# Shaping a nanobody against KhpA

An aspartate sits in an acidic loop of KhpA, an RNA-binding protein from Actinomycetota. The site around it includes exposed strands and a hydrophobic helical patch. The structures and binding outcomes here are all predicted by computation, not measured.

Target: MTDAADKVEGLVEFVARSLVDEPDSVTVTSFEEDDGTLVIEVSASGSEVGKLIGRGGRTINAIRSVVRAAAVKREQRILVDVVDPE

Starting nanobody: QVQLVESGGGLVQAGGSLRLSCAASGFTISDFNSYWYRQAPGKEREWVAAISSKGSRTRYADSVKGRFTISRDNAKNTVYLQMNSLKPEDTAVYYCNVRRRSDGYILQRYWGQGTQVTVSA

Modelled complex:
Amino acid sequence: MTDAADKVEGLVEFVARSLVDEPDSVTVTSFEEDDGTLVIEVSASGSEVGKLIGRGGRTINAIRSVVRAAAVKREQRILVDVVDPE
Amino acid sequence: QVQLVESGGGLVQAGGSLRLSCAASGFTISDFNSYWYRQAPGKEREWVAAISSKGSRTRYADSVKGRFTISRDNAKNTVYLQMNSLKPEDTAVYYCNVRRRSDGYILQRYWGQGTQVTVSA
């Protein structure tokens, strides 16, 4: 895990915990895919997943935009995805 | 029918080795990143290891680094966990999990039913 990946995980975790009613249900992890893409995976209880996604995906896309702005790596694609906790 | 089936668990003495297998049926595992998790009695399920869909990237929890090796054979639709230098603390039910991106906002994922690993002193 690179230092940049640790910082982006923390940012996503902070934002996700602030958006839900049960912050302790939030888990954030990351993993590099074969092409070097870093995927930040966010899970929360099933009842709270909708709060992370938002109407028409507006909330998750906003999180993705902040992550892109916070990450300075030009060569590494960073994606943020929601994982169903079940 | 989509299914992940773990096998290879059992009882082993401390210092021993086991190799777990996770065989996929009803779908092509090479489209998925693959993961091993474990859950000891009374504890939360914890992540153990991960491997990318083509196998070029691996990652391990600190507690297993240097002892466990995740691998995959996409031609056999199977993921493996080689566990060496086993300790009693490794006693748990081990679960295979696979995930990939879908058209939605939520990753497509499947879980296996688990295989028991018991490490005696």
């Amino acid at each position: 895990m690179t230092d940049a990946a640790d910082k982006v995980e923390g940012l996503v975790e902070f934002v996700a915990r602030s958006l839900v009613d049960e912050p302790d249900s939030v888990t954030v992890t990351s993993f590099e895919e074969d092409d070097g893409t870093l995927v930040i995976e966010v899970s929360a209880s099933g009842s709270e997943v909708g709060k992370l996604i938002g109407r028409g995906g507006r909330t998750i896309n906003a999180i993705r935009s902040v992550v892109r702005a916070a990450a300075v790596k030009r060569e590494q694609r960073i994606l943020v995805d929601v994982v169903d906790p079940e | 029918q989509v299914q992940l089936v773990e096998s290879g668990g059992g009882l082993v003495q401390a210092g021993g080795s086991l190799r777990l297998s996770c065989a996929a049926s009803g779908f092509t595992i090479s489209d998925f990143n693959s993961y091993w998790y474990r859950q000891a009695p009374g504890k939360e399920r914890e992540w153990v290891a991960a491997i990318s869909s083509k196998g070029s990237r691996t990652r391990y929890a600190d507690s297993v680094k240097g002892r466990f090796t995740i691998s995959r054979d996409n031609a056999k639709n199977t993921v493996y966990l080689q566990m060496n230098s086993l300790k009693p603390e490794d006693t748990a039910v081990y679960y295979c999990n696979v995930r990939r991106r879908s058209d939605g906002y939520i990753l497509q994922r499947y879980w296996g039913q688990g295989t028991q690993v018991t490490v005696s002193a």

Numbering runs sequentially along each chain, without an antibody scheme. Initially, the binder's CDR2 loop surrounds that aspartate, target D34, while CDR3 lies along the strand carrying target V82. Each variant mutates the best binder so far, the incumbent, and is compared with it.

## 1. Y105F

Binder Y105 rests against target I53, G57 and I60 and hydrogen-bonds to the backbone of G56. How does Y105F alter recognition?

Predicted recognition improves, making this the incumbent. Phenylalanine loses that hydrogen bond but packs against all four residues and keeps the backbone pairing with target V82. This greasy patch probably suits a ring without a hydroxyl.

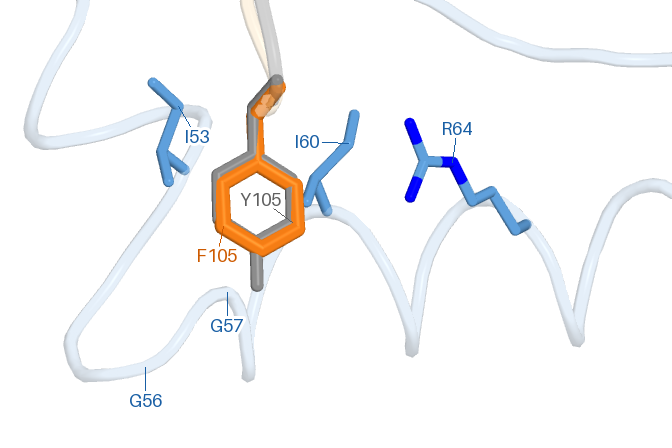
Y105F beside target I53, G56, G57 and I60, with the old side chain gray, the new one orange and target residues blue. Each close-up shows one of several predicted models, with close polar atoms joined by dashes; the text follows the consensus of the predictions, so the two can differ.

## 2. S53G + I106L

Binder S53 hydrogen-bonds to target D34, and I106 touches target V49, I53 and V82. Does S53G + I106L diminish binding?

Yes, predicted binding is diminished. Glycine keeps only the backbone bond to D34, and leucine touches only V82. Either the missing hydroxyl or the reduced packing could be responsible.

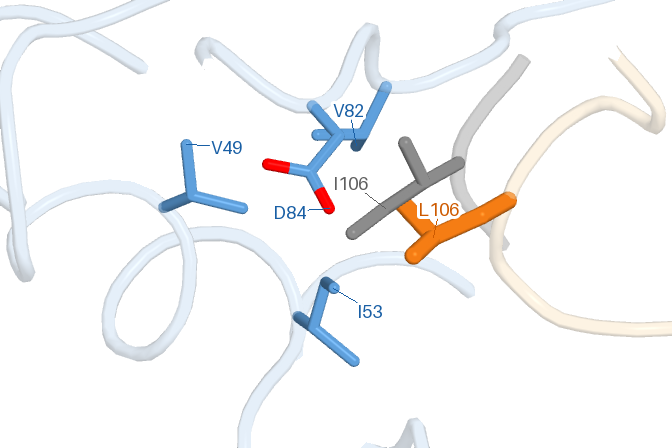
I106L with target V49, I53 and V82.

## 3. S56R + F105P

Binder S56 hydrogen-bonds to target D34, while F105 covers the helical patch and pairs with target V82. Does S56R + F105P help or harm?

It harms modelled binding. Arginine loses serine's side-chain bond, and proline touches only target I53. Lacking an amide hydrogen, proline also cannot donate a backbone bond to V82, which plausibly contributes.

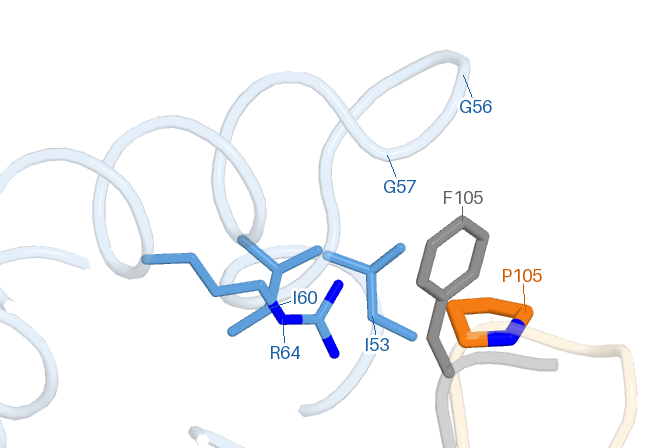
F105P with target I53, G57 and I60.

## 4. K54R

Binder K54 leans on target D34 and bonds to it through the backbone. True or false: K54R changes binding very little?

False; predicted binding deteriorates sharply. Arginine keeps both contacts and adds a salt bridge to D34, while binder I106 loses touch with target V49. These contacts do not explain so large a drop.

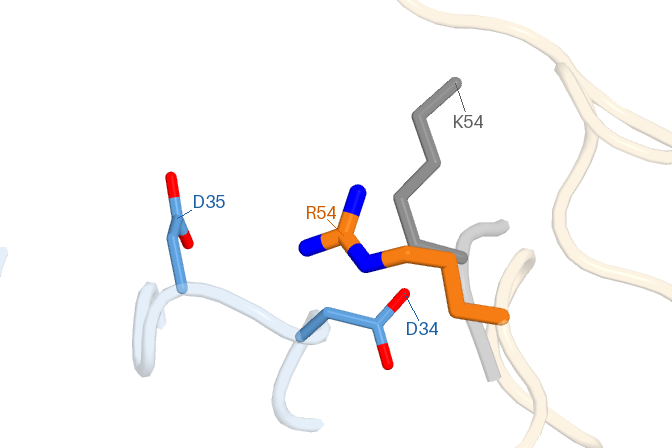
K54R beside target D34 and D35.

## 5. S56A + F105L + L107M

Binder S56 bonds to target D34, F105 covers the helical patch, and L107 lies against target E41, D81 and V83. Does S56A + F105L + L107M damage binding?

It does; computed binding suffers. Methionine preserves the contacts at 107, but alanine loses a hydrogen bond, and L105 gives up target G56, I60 and the V82 pairing. The smaller side chain may underfill the patch, though no mutation is isolated.

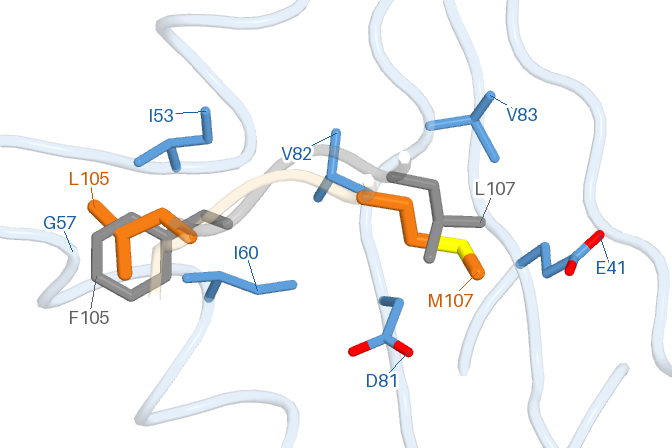
F105L and L107M with target E41, I53, I60 and V83.

## 6. R99W + I106T

Binder R99 forms a salt bridge with target E41, and I106 touches target V49, I53 and V82. What does R99W + I106T do to recognition?

Predicted recognition worsens greatly, with no reliable bound arrangement. Tryptophan may crowd the strands, or threonine may be too polar for its hydrophobic neighbours.

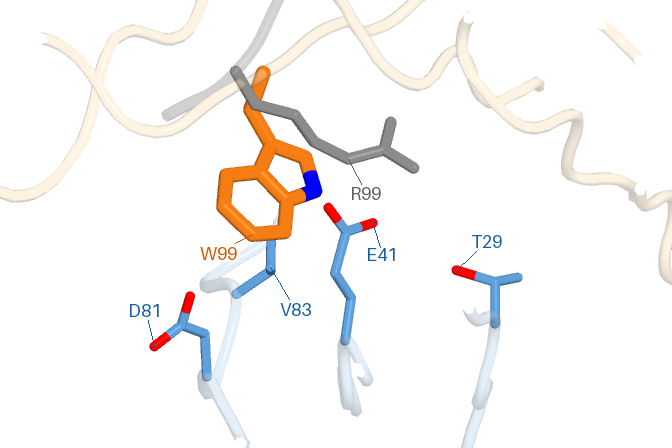
R99W near target E41 and V83.

## 7. R101F

Binder R101 packs against target L79 and D81 and forms a salt bridge with D81, though it sits near the like-charged target R64. Is binding diminished by R101F?

Yes, severely in the prediction, which finds no convincing placement for the binder. The attraction to D81 probably matters more than any repulsion from R64.

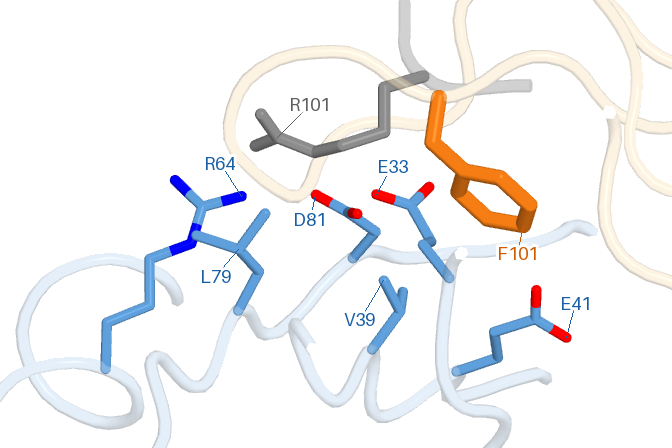
R101F laid onto the incumbent's pose, near target R64, L79 and D81.

## 8. R99K + R109Q

Binder R99 pairs with target E41, while R109 touches target V83 and D84 and bonds to the backbone of D84 and P85. Is R99K + R109Q a help or a harm?

It helps predicted binding greatly and becomes the incumbent. K99 trades its salt bridge for contact with V83, and Q109 retains V83 and the D84 backbone bond. Binder R101 gains a salt bridge to target E33. Slimmer side chains may let CDR3 settle better, but neither mutation can be credited alone.

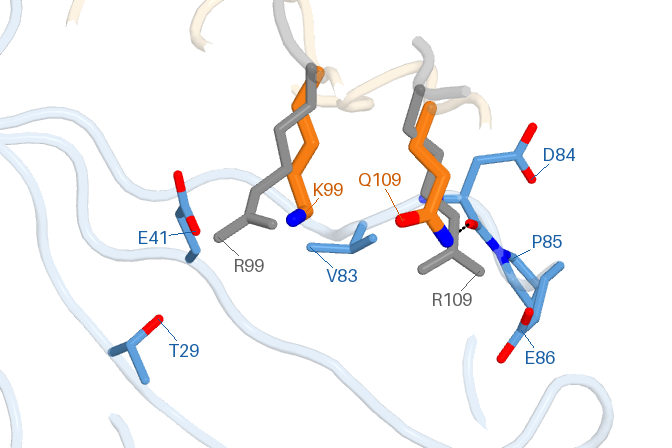
R99K and R109Q with target E41, V83, D84 and P85.

## 9. L107Y

Binder L107 packs against target E41, D81 and V83, and its backbone now pairs with both V82 and D84. Is it true that L107Y makes little difference?

No; modelled binding deteriorates badly. Tyrosine holds no persistent target contact, and binder R101 and F105 each lose some packing. The ring is probably too bulky to let the backbones pair.

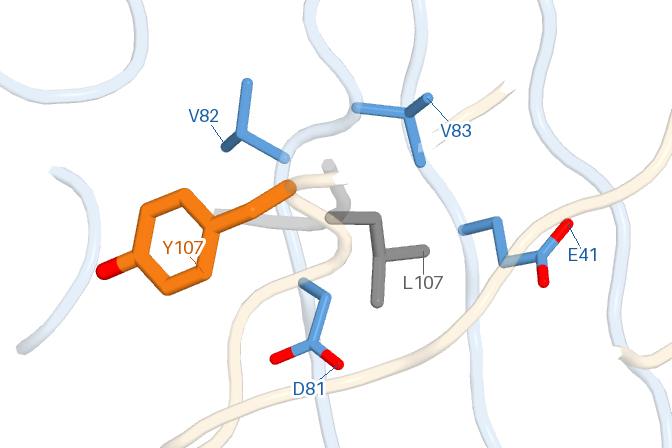
L107Y with target E41, D81, V82 and V83.

## 10. S53N + G55K + I106S

Binder S53 bonds to target D34, G55 grazes it, and I106 touches target I53. Is S53N + G55K + I106S damaging?

It is; predicted binding suffers heavily, and no dependable complex emerges. Replacing glycine may strain the CDR2 turn, and serine removes hydrophobic surface at 106, but the effects cannot be separated.

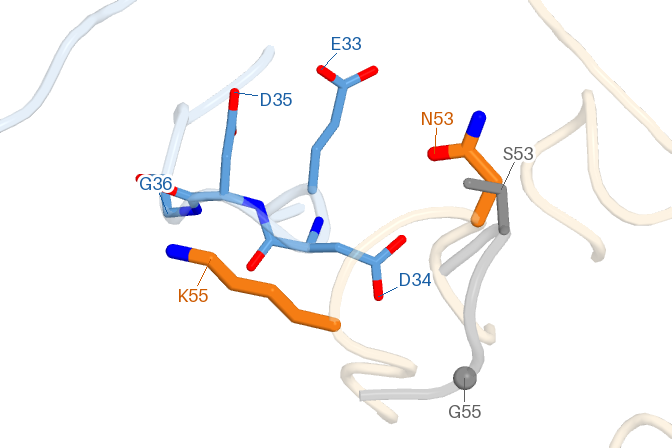
S53N and G55K laid onto the incumbent's pose, near target E33, D34 and D35.

## 11. S52D

Binder S52 nestles against target F31, E33 and D34, hydrogen-bonding to D34. How does recognition respond to S52D?

Predicted recognition becomes far worse, and the binder's position is uncertain. Aspartate replaces a hydrogen-bond donor with a negative charge, which the acidic loop probably repels.

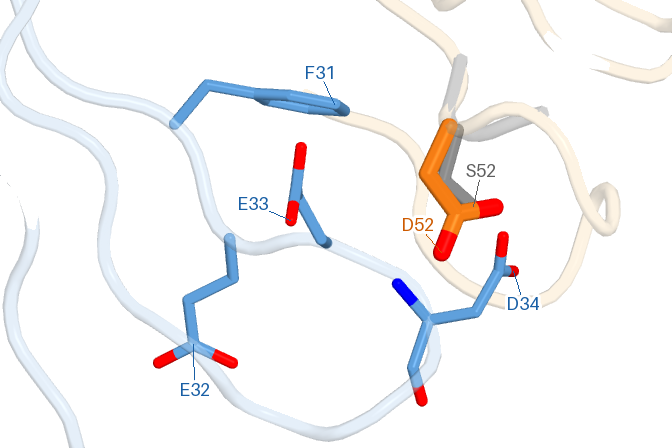
S52D laid onto the incumbent's pose, beside target F31, E33 and D34.

## 12. I29F + A50V + Q108R

Binder I29 has no lasting target contact, A50 touches target F31, and Q108 brushes target D84. Does I29F + A50V + Q108R weaken binding?

No; predicted binding is enhanced, and all three mutations enter the incumbent. F29 still has no lasting contact, R108 only brushes D84, and V50 stays against F31. Binder Y35 gains packing with target F31 and E41, and binder N33 bonds to target E33. Valine may fill the space beside F31 better, though it is never tested alone.

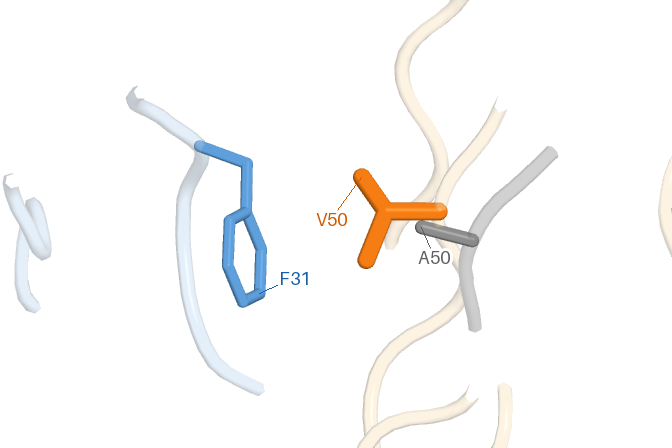
A50V beside target F31.

## 13. S56H + K99W + G104S

Binder S56 bonds to target D34, K99 touches target V83, and G104 skims target R64 and D81. Does S56H + K99W + G104S help or hurt?

It hurts predicted binding severely, leaving no trustworthy pose. Both variants with tryptophan at 99 fare this way, suggesting crowding, although each carries other mutations.

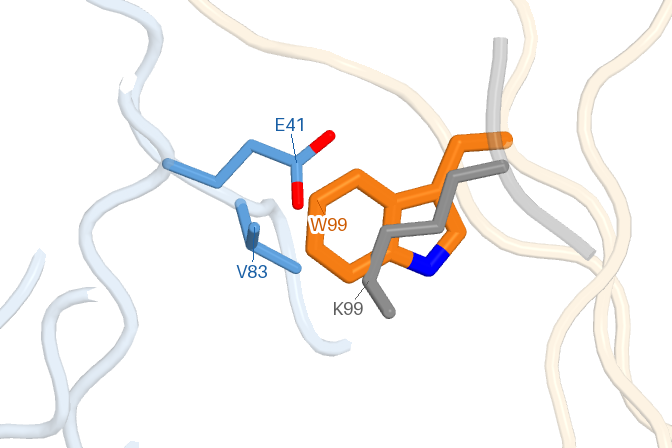
K99W near target E41 and V83.

## 14. Y35R + S53Y + L107I

Binder Y35 touches target F31 and hydrogen-bonds to target E41, S53 bonds to target D34, and L107 lies along the V82 strand. True or false: Y35R + S53Y + L107I leaves binding much the same?

False; computed binding deteriorates. Isoleucine keeps leucine's contacts. R35 forms a salt bridge with E41 but leaves F31, while Y53 packs against target E33 and D34 without serine's side-chain bond. The new contacts may not repay those losses.

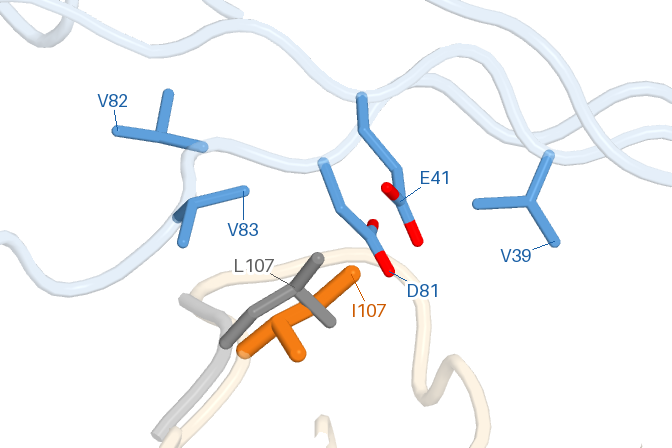
L107I with target E41, D81, V82 and V83.

## 15. Y35W

Binder Y35 spans target F31 and E41, offering its hydroxyl to E41. Does Y35W damage binding?

Yes, binding is expected to suffer. Tryptophan still touches E41 but loses the hydrogen bond and F31. Binder K99 gains a salt bridge to E41, while binder F105 loses its pairing with target V82. The larger ring seems to disturb the fit of CDR3.

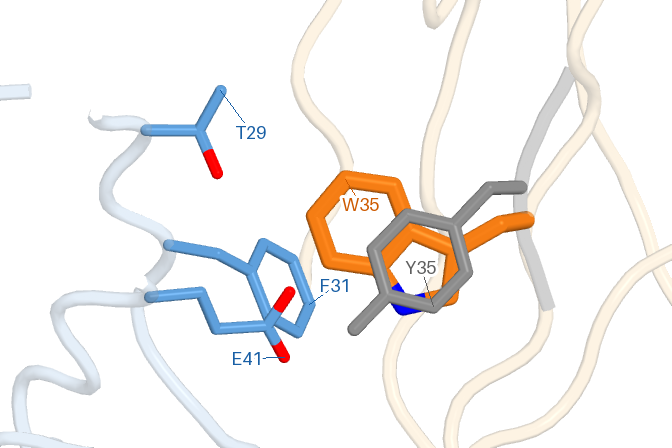
Y35W with target T29, F31 and E41.

## 16. Y35N + S53V + K99D

Binder Y35 contacts target F31 and E41, S53 bonds to target D34, and K99 rests on target V83. How does Y35N + S53V + K99D affect recognition?

Modelled recognition worsens drastically, with no credible docking. The mutations remove a ring and a D34-bonding hydroxyl and put negative charge near E41, any of which could contribute.

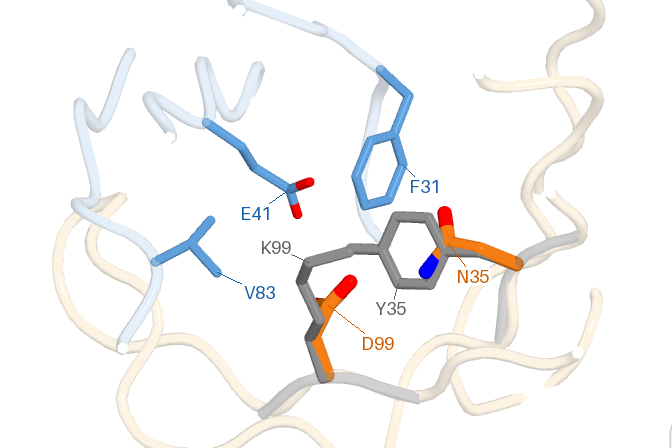
Y35N and K99D laid onto the incumbent's pose, near target F31, E41 and V83.

## What KhpA asks of a binder

The best design is variant 12, carrying I29F + A50V + R99K + Y105F + Q108R + R109Q. It is predicted to bind far better than the start, with a confidently modelled interface.

Final nanobody: QVQLVESGGGLVQAGGSLRLSCAASGFTFSDFNSYWYRQAPGKEREWVAVISSKGSRTRYADSVKGRFTISRDNAKNTVYLQMNSLKPEDTAVYYCNVKRRSDGFILRQYWGQGTQVTVSA

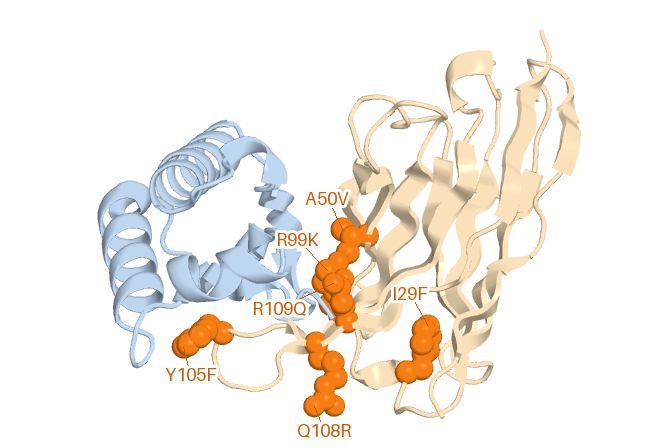
The whole final complex, with the target pale blue, the binder pale orange and side chains that differ from the start as orange spheres.

Around target D34, the predictions favor small hydrogen-bond donors, serines at binder 52, 53 and 56, with lysine at 54. Beside target F31 they favor binder Y35, which also bonds to target E41, and perhaps valine at 50.

In CDR3, they favor phenylalanine at 105 and isoleucine at 106 against the helical patch, with leucine at 107 and backbone pairing to target V82 and D84. Binder R101 supplies positive charge to target E33 and D81, while K99 and Q109 are favored as a pair beside target V83.

The predictions argue against negative charge at binder 52 and against large rings at 101, 107 and probably 99. They also discourage trading a close fit for a salt bridge, since an added charge pair does not by itself make a better design.